# Shaping a nanobody against the monooxygenase HmoA

The target, heme-degrading monooxygenase HmoA from Actinomycetes: MITLVNKVTVTGDLAEFERAHSAVAEFMRVQPGARRFQLLRSAEDPTVFVEVAEWESRDHHARALAAPGFYERAGVMRSLAEFERAMYDVVRTEEPSSGA

The starting nanobody: QVQLVESGGGLVQAGGSLRLSCAASGNISNYLAMGWYRQTPGSQRELVATIFRTSIVGAGNTNYVDSVKGRFTISGDNAKNTVYLQMSSLKPEDTAVYYCNLLLDDPRSYPPDQYWGQGTQVTVSS

Computed backbone of the complex, before any changes:
Amino acid sequence: MITLVNKVTVTGDLAEFERAHSAVAEFMRVQPGARRFQLLRSAEDPTVFVEVAEWESRDHHARALAAPGFYERAGVMRSLAEFERAMYDVVRTEEPSSGA
Amino acid sequence: QVQLVESGGGLVQAGGSLRLSCAASGNISNYLAMGWYRQTPGSQRELVATIFRTSIVGAGNTNYVDSVKGRFTISGDNAKNTVYLQMSSLKPEDTAVYYCNLLLDDPRSYPPDQYWGQGTQVTVSS
Repeated sequence: MITLVNKVTVTGDLAEFERAHSAVAEFMRVQPGARRFQLLRSAEDPTVFVEVAEWESRDHHARALAAPGFYERAGVMRSLAEFERAMYDVVRTEEPSSGA
Repeated sequence: QVQLVESGGGLVQAGGSLRLSCAASGNISNYLAMGWYRQTPGSQRELVATIFRTSIVGAGNTNYVDSVKGRFTISGDNAKNTVYLQMSSLKPEDTAVYYCNLLLDDPRSYPPDQYWGQGTQVTVSS
């Protein structure tokens, strides 16, 4: 299990970015090894997002980036935003206690 | 800079075989996949075969378009930064310019960076 954190700074049209990201996310969530996916928007800067994506492994994610159909959907992203991706292992997950 | 050089094309009779080679120069330590595409005049480039840097258990590390399955084999030699396409049972419809493709993973690029060779002509006569 690996978690990708991708800081995204939108430099193009926000509505176009959101549509393109949605299309890519639809493609990615059906790829082998895809788990949970979240897109977060900064409360301070509406052009800044953080993508948090869980994958079974780094290799599953790498395979998805190279899959047929990915570039057709994701190609426009190069003109819409700047990206900085980093990978993390989950150290611990804490769940809220059940209340009475 | 990354450069890709294809070789091995030529004229061959139907039913024959050819082996294409693609040598990559430059730093490709972060490559995701290499592959072969082909193009005929008036058409878009068509994916033929892909080889991924790593294997996934149960899925292997190669992929082919249906029209070449069982006839073409993609393989790699990491020591030489070279990928090969062994083409067998060639048909006239395999006639095309074949292009090598390389995808590199870079955390500041999205989608992955693509690199293309100059192409090598394959002509299959009936």

The site comprised a largely helical stretch of the target from D59 to R78 and a neighboring strand carrying F83 and R85. The nanobody's CDR1 and CDR2 loops lay near the target's D59 to A66, while CDR3 extended toward the strand. Numbering is sequential along each chain, without an antibody scheme.

All structures and outcomes here came from computation, and none was measured. Each round swapped binder residues in the baseline, the best design up to that point.

## The CDR loops on helix and strand

Round 1 combined A33P/P107I/S109N. The binder's A33 had no stable contact, P107 lay against the target's R85 with a backbone-to-backbone hydrogen bond, and S109 grazed the target's R78. Predicted affinity was far lower. No reliable pose emerged, leaving the cause unresolved.

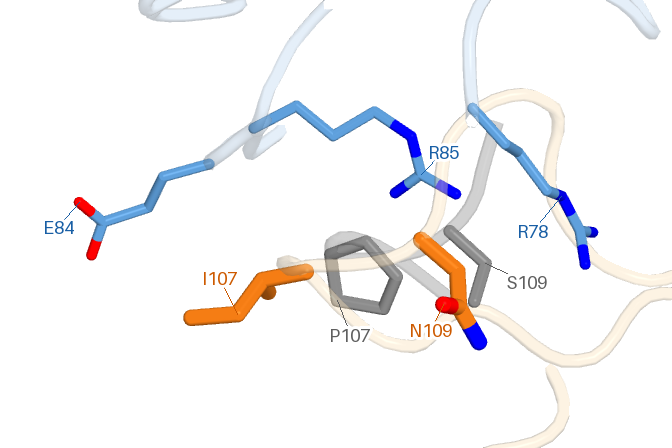
P107I and S109N near the target's R78, E84 and R85, with old side chains gray, new ones orange and target residues blue. The close-ups each come from a single predicted structure, whose polar contacts are dashed; the text goes by what most predictions agree on, which may be fewer bonds.

Round 2 made the single swap F52L in CDR2, where phenylalanine rested on the target's R63 and A66. The variant was predicted to bind more tightly and became the baseline. Leucine packed against the target's D59, A62 and R63, and the backbone of binder T62 gained a hydrogen bond to that arginine. The smaller, branched side chain probably fitted the helix surface more closely.

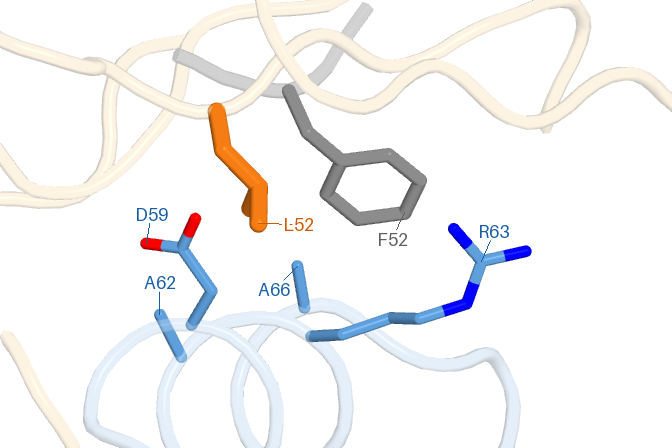
F52L beside the target's D59, A62, R63 and A66.

Round 3 tried L32F/P107A/Y110H. The binder's L32 touched the target's A62 and L65, P107 met R85, and Y110 sat against the target's F70, M77 and F83. Predicted binding was greatly reduced. F32 preserved its contacts, but A107 retained only the backbone bond and H110 lost the target's F70. Thinner nonpolar packing in CDR3 may have contributed.

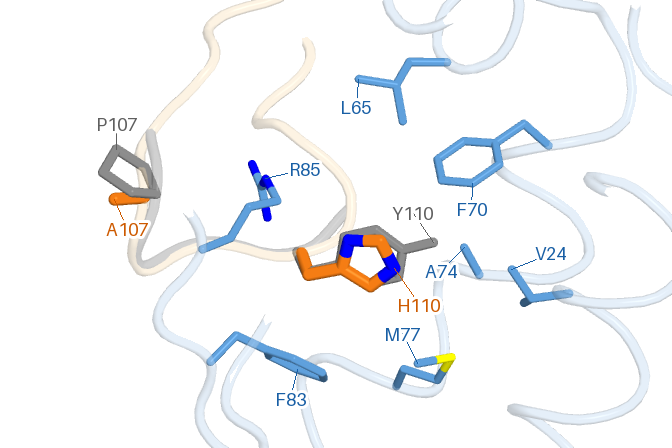
Y110H and P107A with target residues including F70, M77, F83 and R85.

Round 4 tested S109L, replacing the serine that brushed the target's R78. Predicted binding was essentially unchanged, and the baseline stayed. Leucine did pack against the arginine, but that extra contact apparently added little by itself.

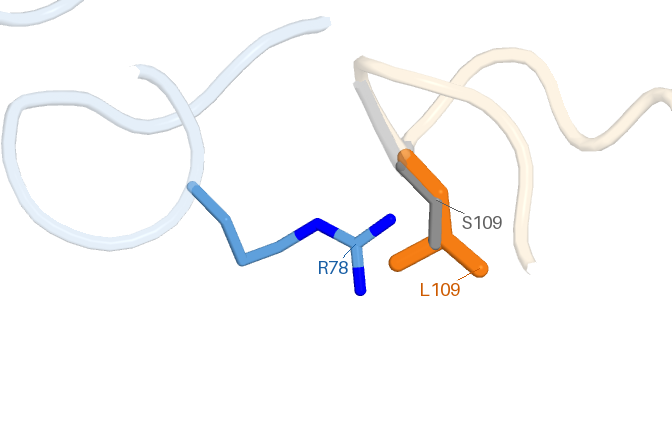
S109L next to the target's R78.

Round 5 introduced T54P/D105A/P107N. The binder's T54 lightly touched the target's D59, while D105 formed a salt bridge with the target's R85 beside P107. This design was predicted to bind much more weakly. P54 had no stable contact, A105 only skimmed the arginine, and N107 kept just the backbone bond. Losing both charge pairing and packing at R85 was a plausible cause.

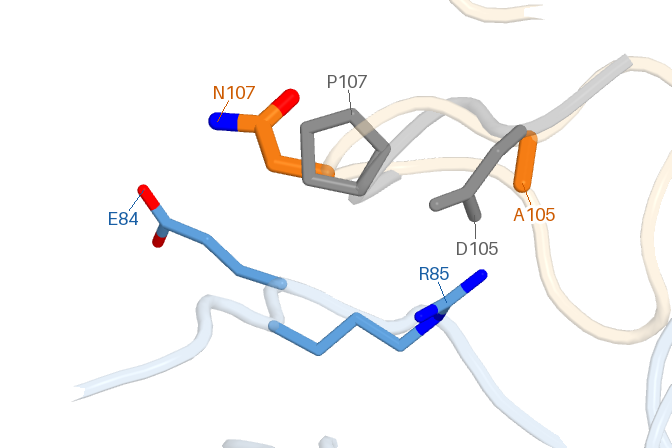
P107N and D105A near the target's E84 and R85.

In round 6, D106Q replaced an aspartate that scarcely reached the target's R85. Predicted affinity stayed about level, so the swap was not retained. Q106 made a backbone hydrogen bond to R85, binder Y110 took over from P107 in packing on it, and binder S109 hydrogen-bonded to the target's R78. The contacts seemed to have been rearranged without net benefit.

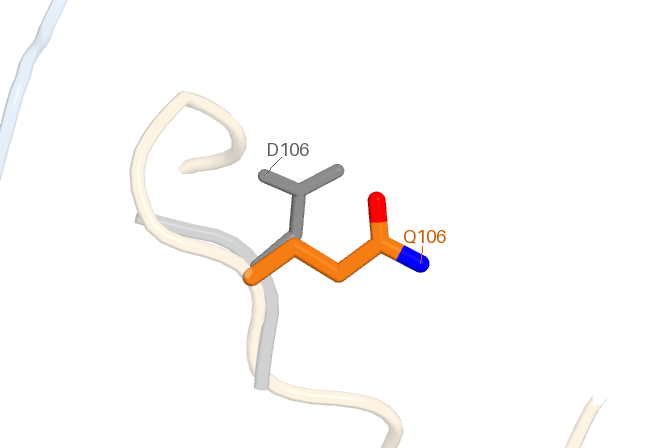
D106Q, with no target residue near enough to be drawn.

## The helix around R63 and its surroundings

Round 7 made L52E, exchanging the leucine that lay on the target's D59, A62 and R63. The swap was predicted to diminish binding sharply. Glutamate formed a salt bridge with R63 but left D59 and A62, and binder T62 lost its hydrogen bond. An exposed salt bridge often barely repays the cost of shedding water, and the target's acidic D59 may also have repelled the new charge.

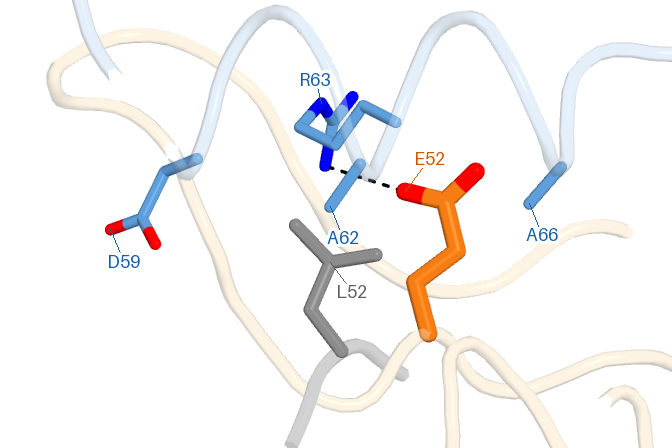
L52E among the target's D59, A62, R63 and A66.

Round 8 joined L32I/L103I/S109L. The binder's L32 contacted the target's A62 and L65, L103 contacted A66 and Y71, and S109 grazed R78. Predicted binding was improved, and all three swaps entered the baseline.

I32 retained the target's L65, I103 retained A66, and L109 packed on R78. Elsewhere, binder T54 packed on the target's D59, binder N63 hydrogen-bonded to the target's R63, and binder Y110 made a backbone-to-backbone bond with R78. Since S109L alone had been neutral, the isoleucines or the combination may have seated the loops better.

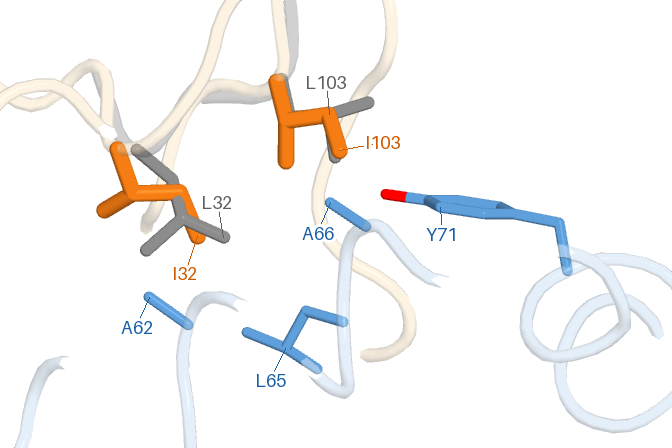
L103I and L32I facing the target's A62, L65, A66 and Y71.

Round 9 tested L52W/P107E/L109W, at residues resting on the target's D59, A62 and R63, on R85, and on R78, respectively. Predicted affinity was lower. W52 shifted its packing to the target's R63 and A66 through P68, E107 traded R85 for a salt bridge with the target's R58, and W109 stayed on R78 while adding a backbone bond to R85. Hydrogen bonds from binder T54, N63 and Y110 disappeared, suggesting that the new contacts came at the expense of the existing fit.

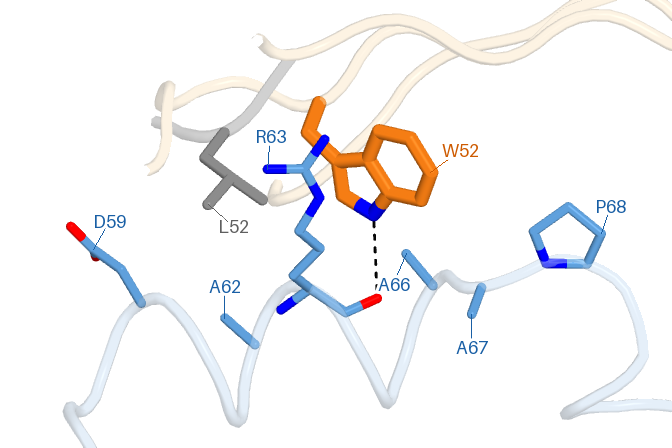
L52W along the target's D59, A62, R63, A66, A67 and P68.

## CDR3 and the nonpolar patch around F70

Round 10 applied D106W/Y110Q/P111T. The binder's D106 hardly touched the target's R85. Y110 now packed on the target's V24, F70, M77 and F83, P111 lay on F70, Y71, A74 and G75, and both made backbone bonds to R78. The variant was predicted to bind far more weakly. It had no dependable pose, though placing polar side chains on this greasy surface was a likely liability.

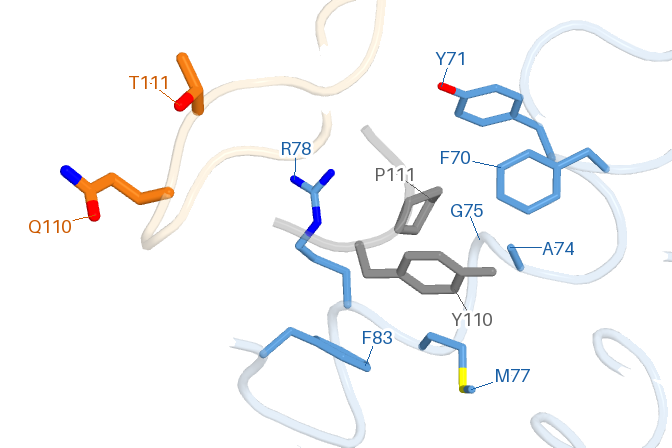
Y110Q and P111T laid onto the earlier design's pose, near target residues including F70, Y71, M77 and F83.

Round 11 brought I32F/R108F/Y110E. The binder's I32 touched the target's L65, R108 skimmed F83, and Y110 occupied the nonpolar patch. Predicted binding was severely reduced. The model could not place the binder confidently, perhaps because burying a glutamate among hydrophobic residues is costly.

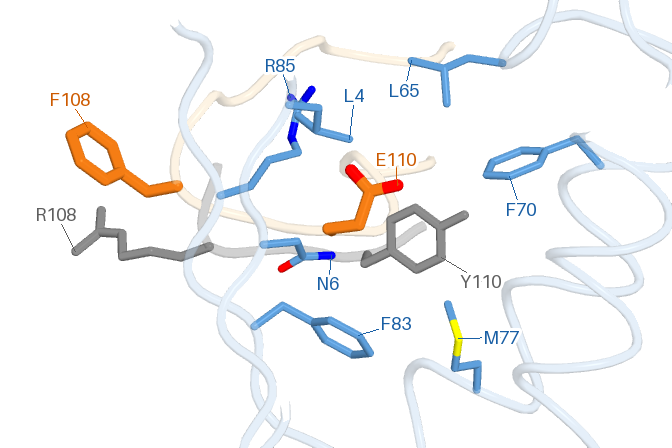
Y110E and R108F with target residues including L65, F70, M77, F83 and R85.

Round 12 used P107G/L109F/Y110N, altering the residues on the target's R85, R78 and nonpolar patch. Predicted affinity was much lower. G107 kept its backbone bond, and F109 packed on R78 and added a backbone bond to R85, but N110 reached only the target's F83. Asparagine probably left the patch poorly covered, while glycine may have loosened the loop.

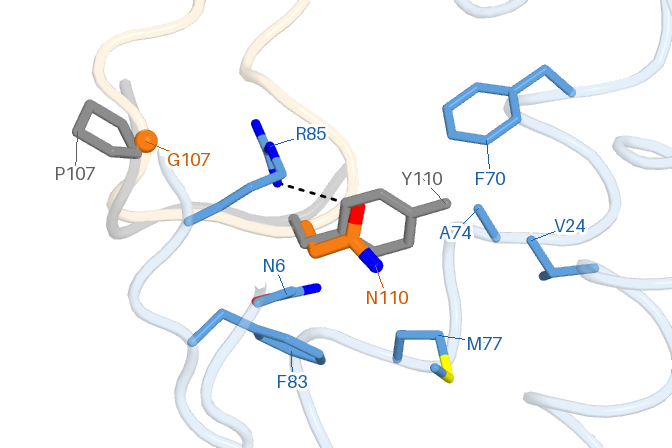
Y110N and P107G near target residues including V24, F70, M77, F83 and R85.

Round 13 isolated P112W. This proline packed on the target's L65 and F70 and made a backbone hydrogen bond to Y71. The swap was predicted to diminish binding greatly. With no trustworthy pose, the reason remained uncertain: tryptophan may have been too bulky, or the loop may have needed proline's rigidity.

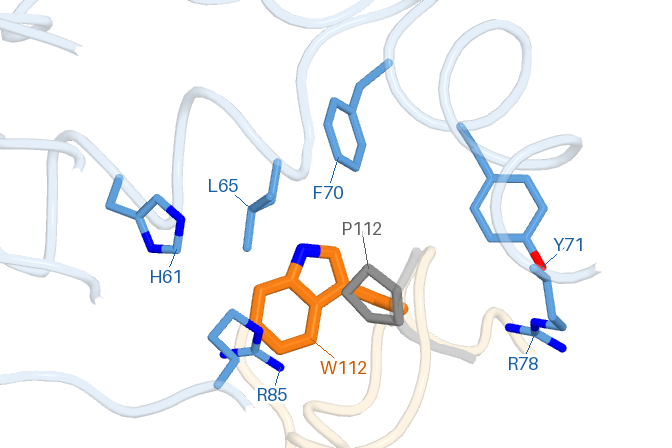
P112W amid target residues including L65, F70 and Y71.

Round 14 examined P111Q alone, removing the ring that lay on the target's F70, Y71, A74 and G75. The design was predicted to bind far more weakly. Glutamine kept much of that packing and hydrogen-bonded to the backbone of G75, but the backbone bonds from binder positions 110 and 111 to the target's R78 vanished. Binder T54 and N63 also lost hydrogen bonds. Proline had probably fixed a loop shape that served the wider interface.

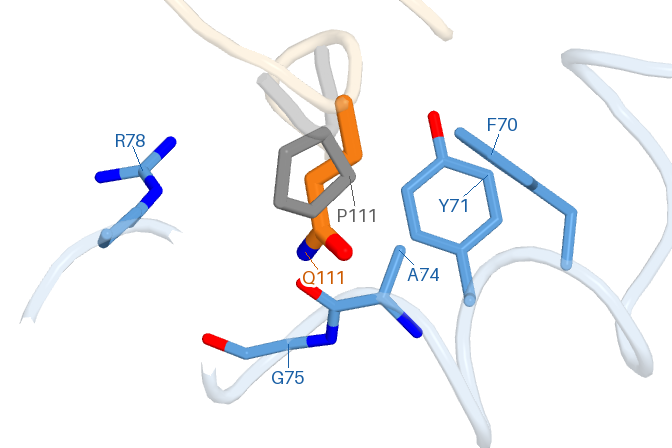
P111Q against the target's F70, Y71, A74, G75 and R78.

Round 15 combined P107L/R108I/P111D. The two prolines met the target's R85 and the helix around F70, while R108 brushed F83. Predicted affinity fell steeply. The binder shifted: L107 and D111 made only glancing contacts, I108 packed on the target's R85, and framework residues met the target's A66, Y71 and E72. Removing both prolines may have cost CDR3 its shape.

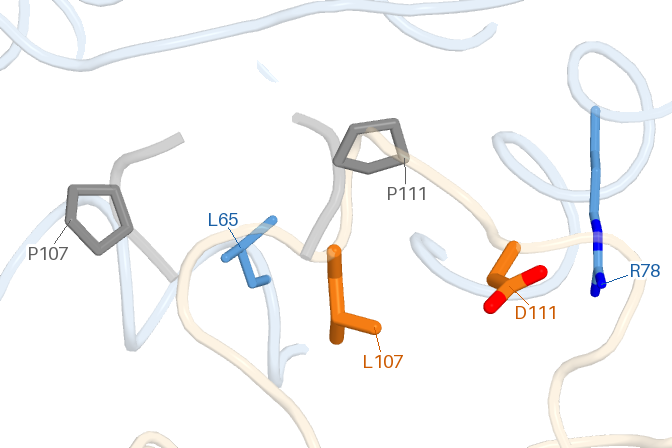
P111D and P107L near the target's L65 and R78, with the old binder laid onto the new pose.

## The flanking polar contacts and the CDR3 core

Round 16 tried T54W/D105S/P111A. The binder's T54 hydrogen-bonded to the target's D59, D105 paired with R85, and P111 lay on the helix around F70. Predicted binding was markedly reduced. W54 and S105 barely reached the target, and A111 kept only F70 and Y71. New backbone bonds to the target's R85 apparently could not offset losses spread across the site.

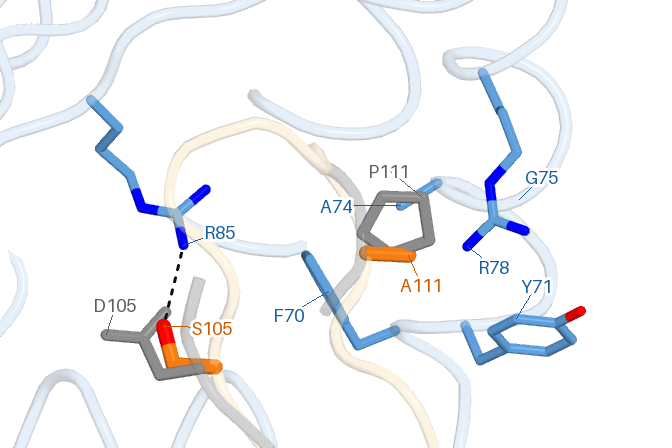
P111A and D105S with target residues including F70, Y71, R78 and R85.

Round 17 made Y110F/D113N/Q114L. The binder's Y110 filled the nonpolar patch, D113 formed a salt bridge with the target's R78, and Q114 rested on the target's Y71. The combination was predicted to boost binding and became the baseline.

F110 kept the tyrosine's contacts and added the target's A74, N113 hydrogen-bonded to R78, and L114 packed on Y71, now joined by binder I103. A more hydrophobic face probably suited this surface, although no single swap could be credited.

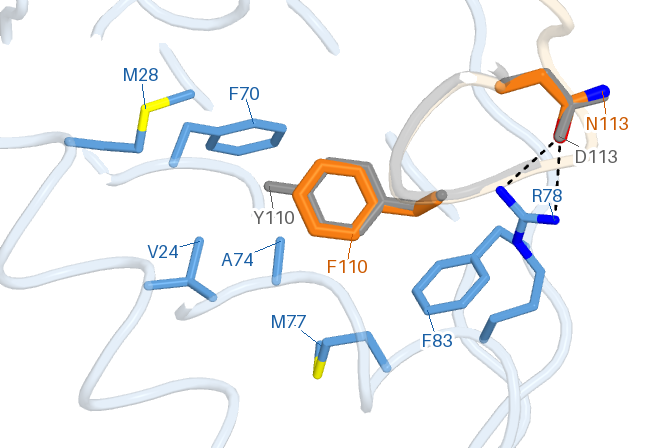
Y110F and D113N near target residues including V24, F70, A74, M77, R78 and F83.

Round 18 tested R108F/P111W/N113D. The binder's R108 grazed the target's F83, P111 lay on the helix around F70, and N113 hydrogen-bonded to the target's R78. Predicted affinity was far lower, and no convincing pose was found. Aspartate had been accommodated at 113 earlier, and P111Q alone had fared badly, making the lost proline the leading suspect.

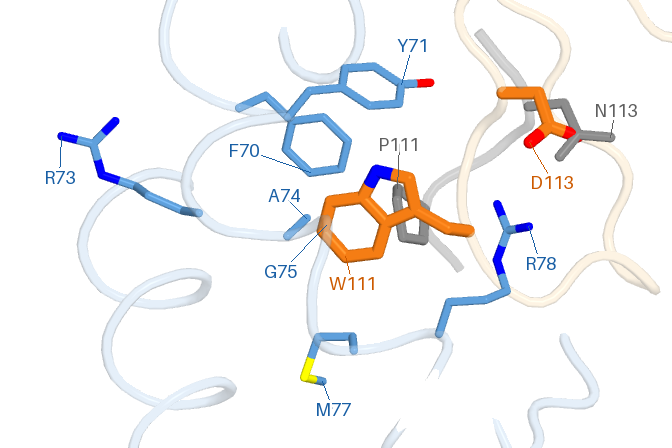
P111W and N113D laid onto the earlier design's pose, near target residues including F70, Y71, A74 and R78.

## The interface as a whole

The best design came from round 17 and carried L32I/F52L/L103I/S109L/Y110F/D113N/Q114L. It was predicted to bind far more tightly than the starting nanobody, with a confidently modelled interface.

Its sequence: QVQLVESGGGLVQAGGSLRLSCAASGNISNYIAMGWYRQTPGSQRELVATILRTSIVGAGNTNYVDSVKGRFTISGDNAKNTVYLQMSSLKPEDTAVYYCNLILDDPRLFPPNLYWGQGTQVTVSS

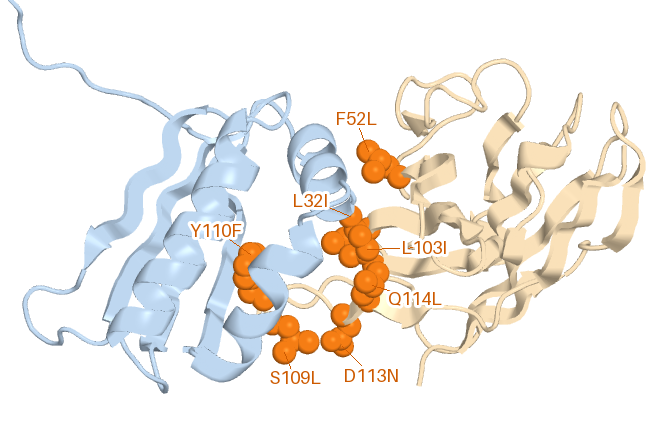
The final complex, with the target pale blue, the binder pale orange and side chains that differ from the start as orange spheres.

The predictions favored a nonpolar CDR3 core: an aromatic ring at binder position 110 against the target's V24, F70, A74, M77 and F83, followed by prolines at 111 and 112. Replacing either proline alone sharply reduced predicted binding. So did every variant with histidine, glutamine, glutamate or asparagine at 110, though each carried other swaps.

Around that core, the predictions favored leucine at binder position 52, with aliphatic residues at 32, 103, 109 and 114 supported only in combination. The best design retained binder T54 on the target's D59, and binder D105 and P107 on the target's R85, while a neutral hydrogen bond from 113 sufficed at the target's R78. The changes to avoid were acidic residues at 52 or in the nonpolar patch, bulky replacements for the core prolines, and new contacts gained at the expense of the backbone bonds to R78.